The target, a HicA-family addiction module toxin from Enterobacterales: MFLKKLTPLKYDEVIRGLKKMGFEIKPKTGTSHEQWVLKNSKGKWVVTVDKHHAPFSRDLIKSMAKQAGLKDRHFHALCRGDATLEDIGFQIIS

The starting design, an antibody Fv: VH: EVQLVQSGAEVKKPGSSVKVSCKASGYTITLGNIHWVRQAPGQGLEWIGEILTFFGEANYNQKFKDRATLTVDKSTSTAYMELSSLRSEDTAVYYCARRLAKSSTRFLFHIWGQGTLVTVSS VL: DIQMTQSPSSVSASVGDRVTITCKASQGIYNNLAWYQQKPGKSPKLLIYAAGNLQSGVPSRFSDSGSGTDFTLTISSLQPEDFATYFCQQYNSLPVTFGGGTKVEIK

Folding the sequences together gives this model.
């Protein structure tokens, strides 16, 4: 089923999507803001996740998707488990 | 049995368009992305693009971006490739293809349609 | 785009011969290379990819080797059913590209 609307995402859903892409959490420095980092031969991406704002609304989903380097709908579908890495055309790079 | 069945051969005039269909059977088309590849007579293969069937969104080889349109109709489990502004060098067999599900290797083509000959002549 | 240069363009060989087909990438592609067989009037068939990943139903006489830019497909003992054209394909980067093909003819 093709999702046409960005429904809110739970914290665990966002973390699941980030882990599937290969993001790893940075050690905390005493804040509620988590920094999830993906680094490979093509670059470095940092996604900021503040669990106090979960469930994340459309604007926060769009912000995190941009930080992850994905289209909004691809990020949302990946996080919900509706789409796989293949469905969004994602290729894991070492 | 997973199959891709394509529409029949077409003869077209230069400047016109062609739309080739690729019907998935034995599976739901949104369970795998569809690639389009062509082969000119006596020549090698050329990748045209990919339709992300879950989203209905396409990625194109830059060579074809201005003339190719890839779509999918989920209700009929059919993917389409349309090529506009046809020229004689577009004469080729056009294939749809996909990888096996659950592979992490996106661009391996395990399953191929039978091919559709498109002939462009005046 | 990554150009794939395949050689030879054709080879005539006898049943039982060892046949080697080469493919060269214009830049490094690691081991992201696949080989296809195509018989006249038929669609291509994936044989093997990423050095040693043989597709189900493909005879063990088919093998591949290489990394970086230089790759080979080997048929250790040619059989009558191996008469076909063979293509390499890189899947390292977009657009994916194919070699020009090697036609194997049985004498």
């Amino acid at each position: 089923m093709f999702l046409k609307k960005l429904t809110p995402l739970k914290y665990d859903e966002v973390i699941r999507g980030l882990k599937k892409m290969g993001f790893e959490i940075k050690p905390k420095t005493g804040t509620s803001h988590e920094q999830w980092v993906l680094k490979n031969s093509k670059g470095k991406w940092v996604v900021t996740v503040d669990k106090h704002h979960a469930p994340f609304s459309r604007d926060l989903i769009k912000s995190m998707a941009k930080q992850a380097g994905l289209k909004d709908r691809h990020f949302h579908a990946l996080c919900r488990g509706d789409a796989t890495l293949e469905d969004i055309g994602f290729q894991i790079i070492s | 049995e997973v199959q891709l069945v394509q529409s029949g051969a077409e003869v077209k005039k230069p400047g016109s368009s062609v739309k080739v269909s690729c019907k998935a059977s034995g599976y739901t088309i949104t369970l795998g992305n569809i690639h389009w590849v062509r082969q000119a007579p006596g020549q090698g293969l050329e990748w045209i693009g990919e339709i992300l069937t879950f989203f209905g969104e396409a990625n194109y080889n830059q060579k074809f971006k201005d003339r190719a349109t890839l779509t999918v109709d989920k209700s009929t489990s059919t993917a389409y490739m349309e090529l506009s502004s046809l020229r004689s060098e577009d004469t080729a067999v056009y294939y749809c293809a996909r990888r096996l599900a659950k592979s992490s290797t996106r661009f391996l083509f395990h399953i191929w349609g039978q091919g559709t000959l498109v002939t462009v002549s005046s | 785009d990554i150009q794939m240069t395949q050689s030879p363009s054709s080879v005539s060989a006898s049943v039982g011969d060892r046949v080697t087909i080469t493919c060269k990438a214009s830049q490094g592609i690691y081991n992201n290379l696949a080989w296809y067989q195509q018989k006249p009037g038929k669609s291509p068939k994936l044989l093997i990819y990423a050095a040693g990943n043989l597709q189900s139903g493909v005879p063990s006489r088919f093998s591949d080797s290489g990394s970086g830019t230089d790759f080979t497909l080997t048929i250790s003992s040619l059989q009558p059913e191996d008469f076909a054209t063979y293509f390499c394909q890189q899947y390292n980067s977009l657009p994916v590209t194919f070699g020009g093909g090697t036609k194997v003819e049985i004498k």

Binder residues are marked HC (heavy chain) or LC (light chain), and numbering is sequential along each chain. All structures and binding effects described here were predicted by computer, and none was measured at the bench.

The starting design met the target across helical residues and adjoining loops. In CDR-H2, HC Phe54 and Phe55 covered a patch around target Ala83 and Asp87, while HC Glu57 paired with target Lys71 and Arg73. HC Asn33 and Arg99 converged on target Glu86, and HC Arg106 hydrogen-bonded to the backbone of target Gly89. Each mutant was compared with the template, meaning the best design up to that point.

The first mutant carried HC Glu57Tyr, and the predicted effect was strongly negative. The glutamate had formed salt bridges with target Lys71 and Arg73 and a hydrogen bond with target His74. The mutant could not be placed reliably, but a bulky, neutral tyrosine plausibly left this basic patch without a countercharge.

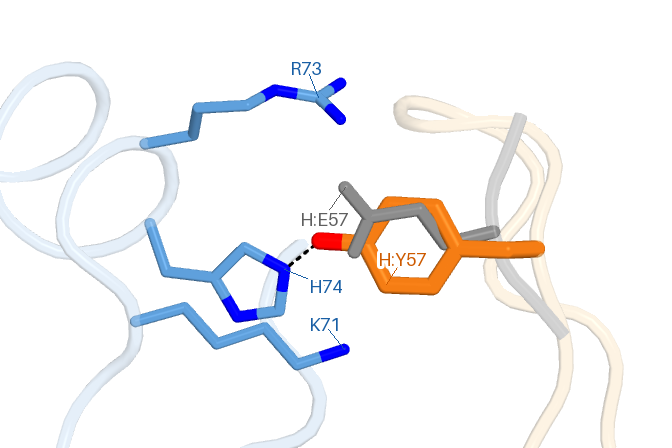
HC Glu57Tyr, with the old side chain in gray, the new one in orange, and target Lys71, Arg73 and His74 in blue. In every panel, a dashed line is a polar contact in that particular model; only those that persist from model to model count as bonds in the text.

HC Phe54Asn was predicted to bind worse. The phenyl ring had rested against target Asp82, Ala83 and Asp87; even acidic residues offer carbon atoms for packing. The new contacts were uncertain, though a small polar amide would probably cover less of that surface.

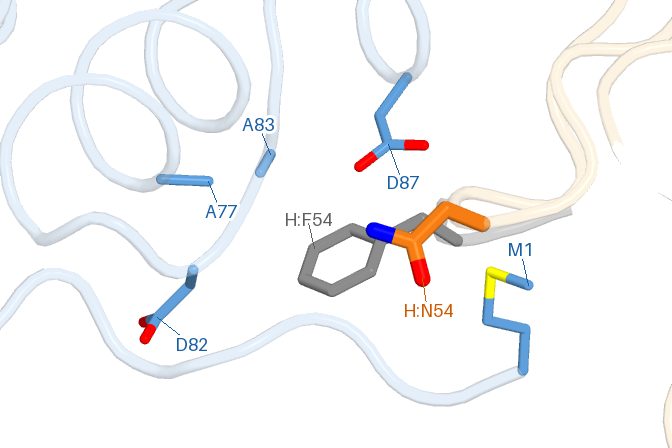
HC Phe54Asn beside target Asp82, Ala83 and Asp87.

At the same position, HC Phe54Ser was disfavored by the calculation. No dependable structure emerged to show what replaced the ring's contacts. Taken with the asparagine result, this suggested that offering hydrogen bonds near the target's aspartates was a poor exchange for a broad nonpolar face.

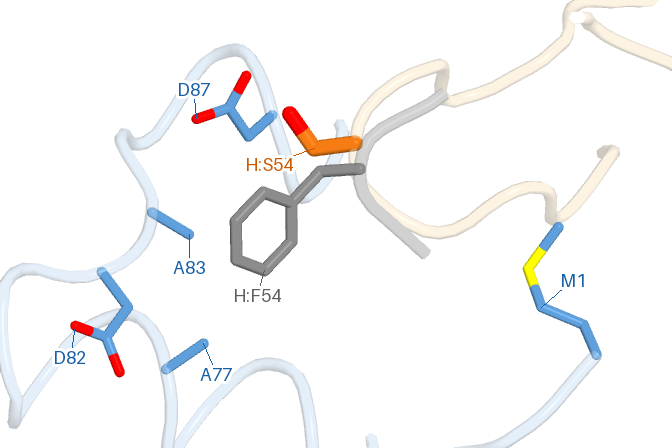
HC Phe54Ser beside target Asp82, Ala83 and Asp87.

One residue along, HC Phe55Tyr was expected to reduce affinity. The phenylalanine had nestled among target Arg73, His74, Ala77, Ala83, Asp87 and Ile88. Tyrosine adds only a hydroxyl, but that group needs room and a hydrogen-bonding partner. It may have found neither, although the mutant's geometry was too uncertain to tell.

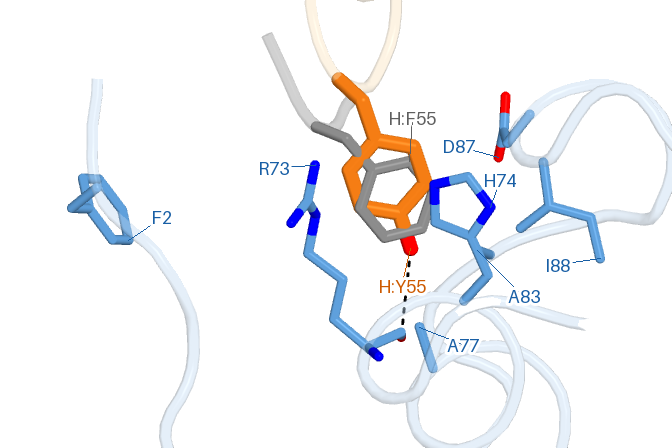
HC Phe55Tyr among target Arg73, His74, Ala77, Ala83, Asp87 and Ile88.

In CDR-H1, HC Asn33His had a negative predicted effect. The asparagine had hydrogen-bonded to the backbone of target Glu86. Such bonds depend closely on distance and angle, which a larger imidazole ring might not reproduce. The calculation gave no trustworthy arrangement against which to check this.

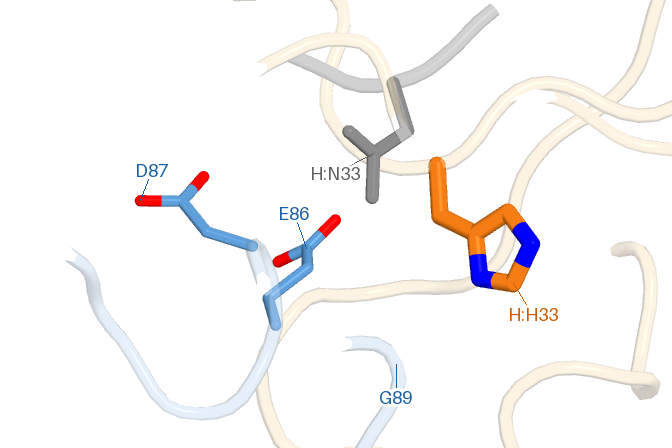
HC Asn33His near target Glu86, Asp87 and Gly89.

LC Tyr91Phe, in CDR-L3, was predicted to be tolerated, with essentially no change. The tyrosine had only grazed target Gln91, and the phenylalanine made no consistent contact, so the hydroxyl appeared to contribute little. The starting design remained the template.

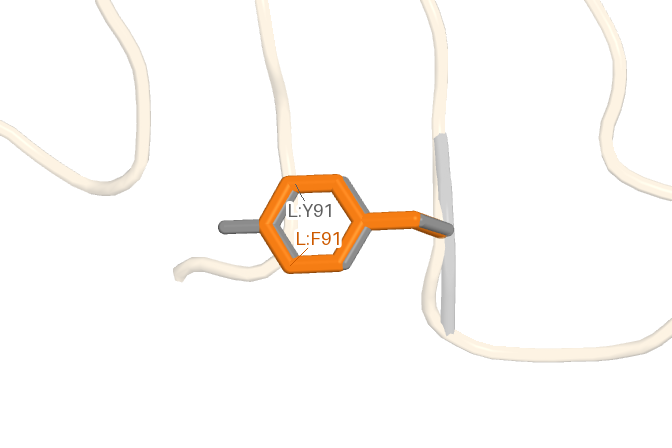
LC Tyr91Phe, with the old binder overlaid on the new pose and no target residue close enough to draw.

The neighboring edit LC Asn92Trp was predicted to be advantageous. Whereas the asparagine had no lasting contact with the target, the tryptophan lay against target Ser41, Lys42 and Ile93, and its backbone hydrogen-bonded to that lysine. A broad indole suits aliphatic surfaces such as isoleucine and the stem of lysine, and it probably helped by extending the interface. This mutant became the template.

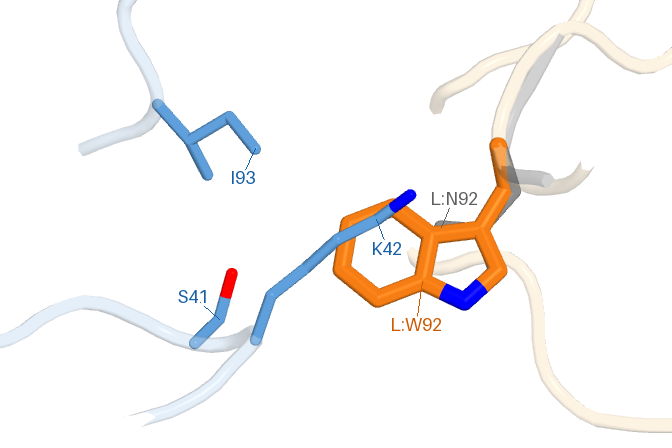
LC Asn92Trp with target Ser41, Lys42 and Ile93, the old binder overlaid on the new pose.

Back in CDR-H2, HC Phe55Leu was predicted to bind far worse than this template. The ring had been in contact with target His74, Ala77, Ala83, Asp87 and Ile88, while the leucine's position could not be established. Hydrophobicity alone seemed insufficient, perhaps because a shorter, branched side chain could not fill the space taken by a flat ring.

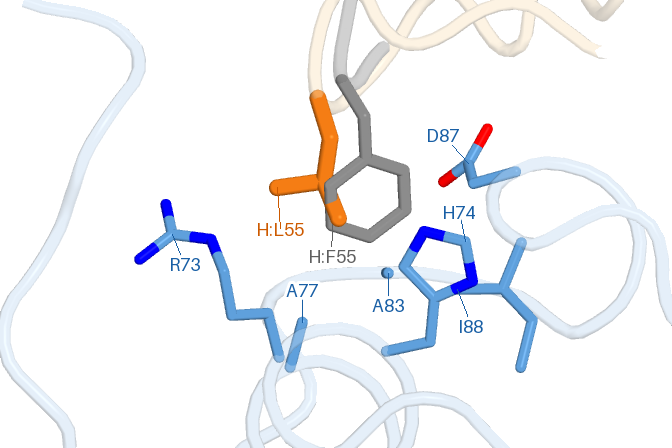
HC Phe55Leu among target Arg73, His74, Ala77, Ala83, Asp87 and Ile88.

HC Leu52Phe, in the same loop, was strongly disfavored by the calculation. The leucine had lightly brushed target His74, Asp87, Ile88 and Gly89. Light contact need not mean spare room: the larger ring may have crowded the target or its own loop, though there was no reliable model of the mutant to confirm it.

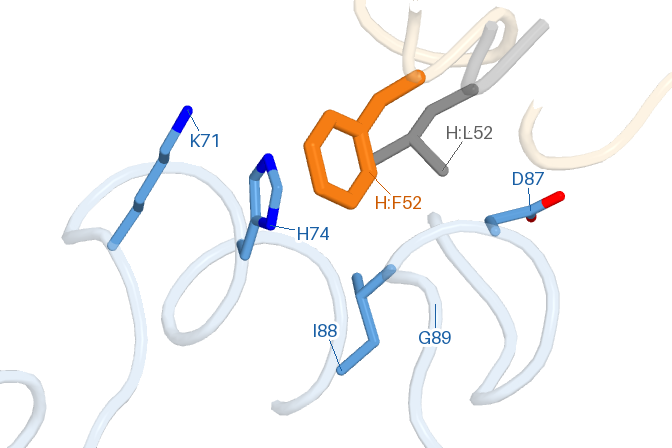
HC Leu52Phe near target His74, Asp87, Ile88 and Gly89.

HC Asn33His was then tried on the template carrying LC Trp92, and was predicted to be highly damaging. This time the contacts could be read. The histidine lost the hydrogen bond to the backbone of target Glu86 and merely skimmed that residue and target Gly89. HC Arg99 gained a hydrogen bond to the backbone of target Phe90 but lost its salt bridge with target Glu86. HC Phe55 also came away from target Ala83, and HC Arg106 lost its bond to the backbone of target Gly89. One poor fit had apparently unsettled all the heavy-chain CDRs.

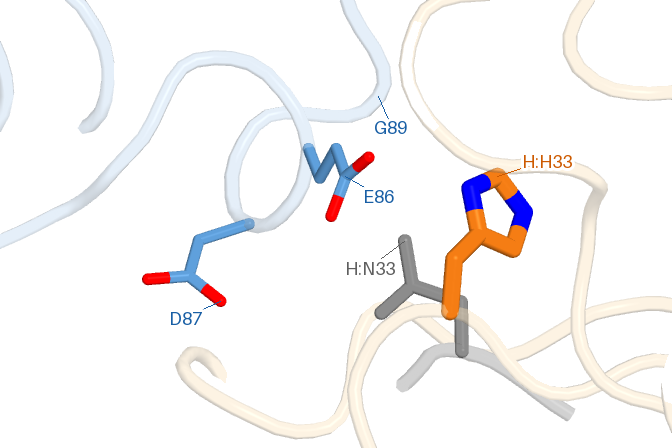
HC Asn33His with target Glu86, Asp87 and Gly89.

In CDR-H3, HC Ser104Thr was expected to enhance affinity. Both residues hydrogen-bonded to target Gln91 through their own backbone, so the local contact was unchanged, but the backbone of HC Asn33 gained a bond to target Glu86. Threonine's branched side chain restricts motion and may have steadied the loop. The edit joined LC Asn92Trp in the template.

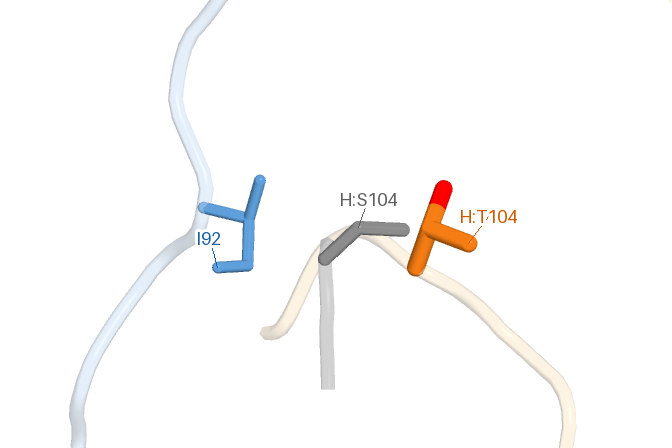
HC Ser104Thr next to target Ile92.

For HC Asn33Arg, the predicted effect was large and negative. The asparagine had sat against target Glu86, hydrogen-bonding through both its side chain and its backbone. Arginine could in principle pair with a glutamate, yet no convincing arrangement was found. Like histidine, it was probably too large for this close approach.

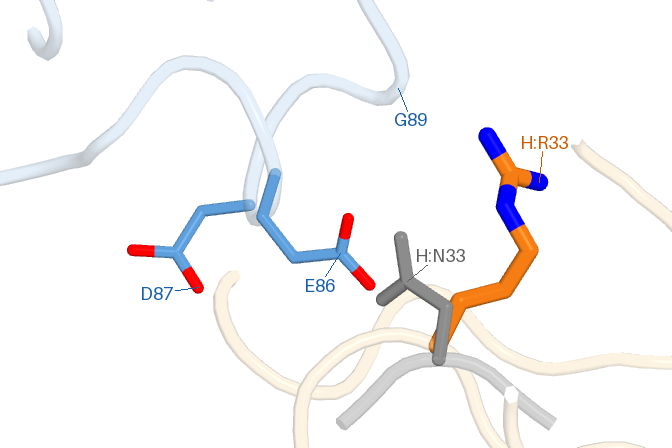
HC Asn33Arg near target Glu86, Asp87 and Gly89.

The adjacent edit HC Gly32Tyr left predicted binding about the same. Glycine and tyrosine alike made only glancing contact with target Glu86, suggesting that the ring added little useful surface. A hydrogen bond appeared between HC Thr105 and target Gln91 without evident benefit, and the edit was not kept.

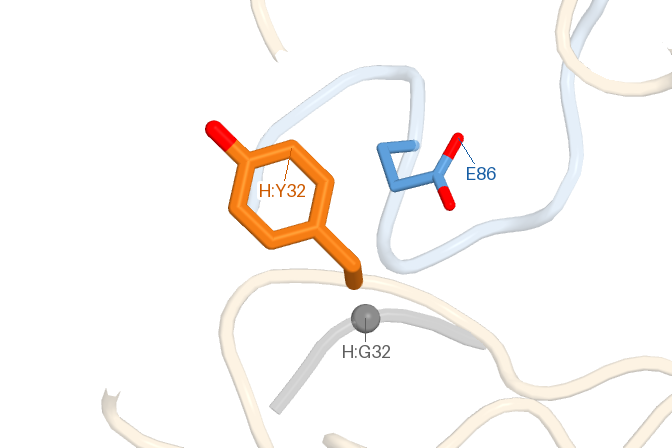
HC Gly32Tyr next to target Glu86.

LC Trp92Asn, which restored the starting residue, was expected to reduce affinity sharply. The backbone hydrogen bond to target Lys42 survived, but the packing against target Ser41, Lys42 and Ile93 disappeared, as did the bond from the HC Asn33 backbone to target Glu86. This pointed to the indole's packing as the likely source of tryptophan's advantage. LC Trp92 stayed in the template.

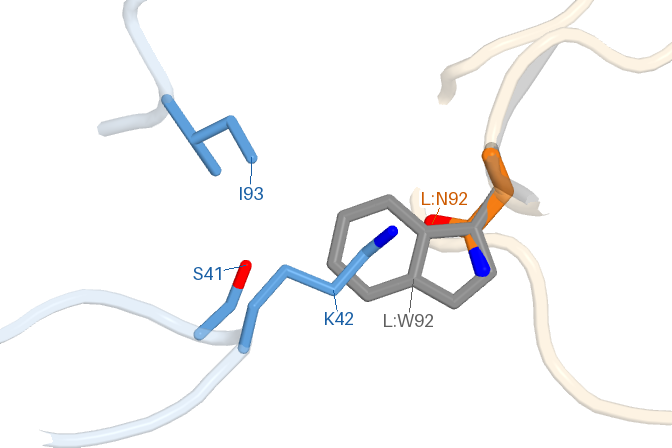
LC Trp92Asn with target Ser41, Lys42 and Ile93.

With HC Phe55Thr, the design was predicted to bind much worse. The phenylalanine had spanned the patch from target Arg73 and His74 to Asp87 and Ile88. The new contacts could not be determined, but a short, partly polar threonine would presumably leave much of that surface uncovered.

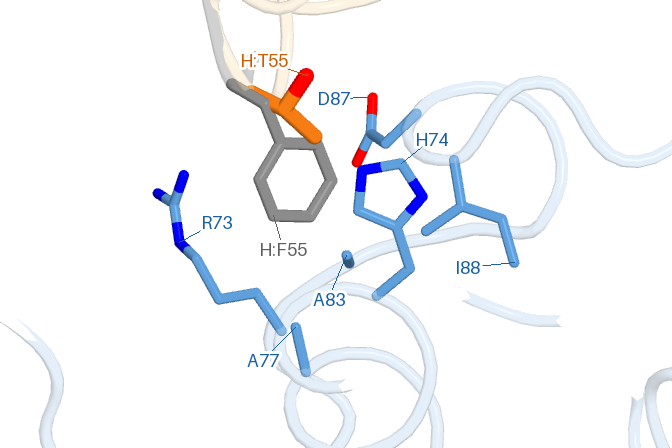
HC Phe55Thr overlaid on the earlier design's pose, with target Arg73, His74, Ala77, Ala83, Asp87 and Ile88.

HC Thr105Val, in CDR-H3, was favored by the calculation. The edit exchanged a hydroxyl for a methyl group while preserving the branched shape. Both residues only just reached target Gln91, so the contacts did not explain the gain. The edit was carried into the template.

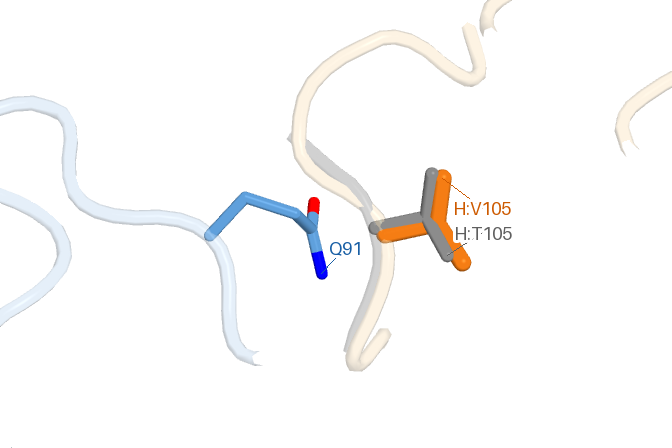
HC Thr105Val next to target Gln91.

The best design overall combined LC Asn92Trp, HC Ser104Thr and HC Thr105Val. It was predicted to bind far better than the starting design, and its interface was modelled with moderate confidence.

Its sequence: VH: EVQLVQSGAEVKKPGSSVKVSCKASGYTITLGNIHWVRQAPGQGLEWIGEILTFFGEANYNQKFKDRATLTVDKSTSTAYMELSSLRSEDTAVYYCARRLAKSTVRFLFHIWGQGTLVTVSS VL: DIQMTQSPSSVSASVGDRVTITCKASQGIYNNLAWYQQKPGKSPKLLIYAAGNLQSGVPSRFSDSGSGTDFTLTISSLQPEDFATYFCQQYWSLPVTFGGGTKVEIK

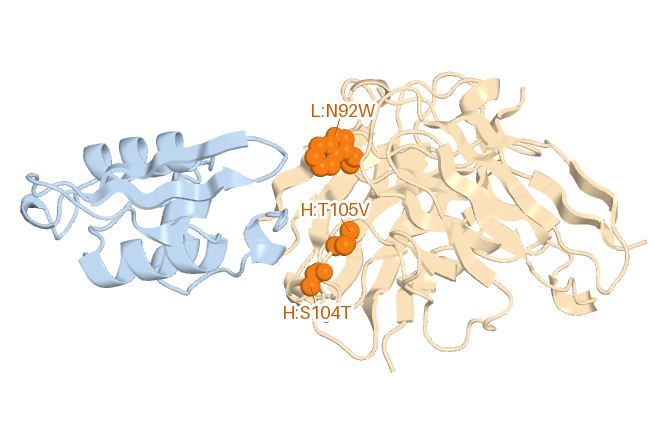
The whole final complex, with the target in pale blue, the binder in pale orange, and the side chains that differ from the start as orange spheres.

Against this target, the predictions favored an aromatic core in CDR-H2 with an acidic residue beside it. HC Phe54 covered target Ala83 and Asp87, HC Phe55 fitted among those residues and target His74, Ala77 and Ile88, and HC Leu52 supplied an aliphatic contact with target Ile88. HC Glu57 matched the positive charges of target Lys71 and Arg73. Target Glu86 was met by the compact amide of HC Asn33 and a salt bridge from HC Arg99, while HC Arg106 lay along target Gly89 to Gln91, although neither arginine was varied.

Around that core, the calculations preferred a large aromatic side chain at LC 92, against target Ser41 and Lys42, and small branched residues in CDR-H3, namely threonine at HC 104 and valine at HC 105. They were indifferent to the edits tried at HC 32 and LC 91. They argued against trading the charge at HC 57 for tyrosine, placing small polar residues at HC 54, enlarging HC 33 or HC 52, and replacing HC Phe55, even with something as similar as tyrosine or leucine.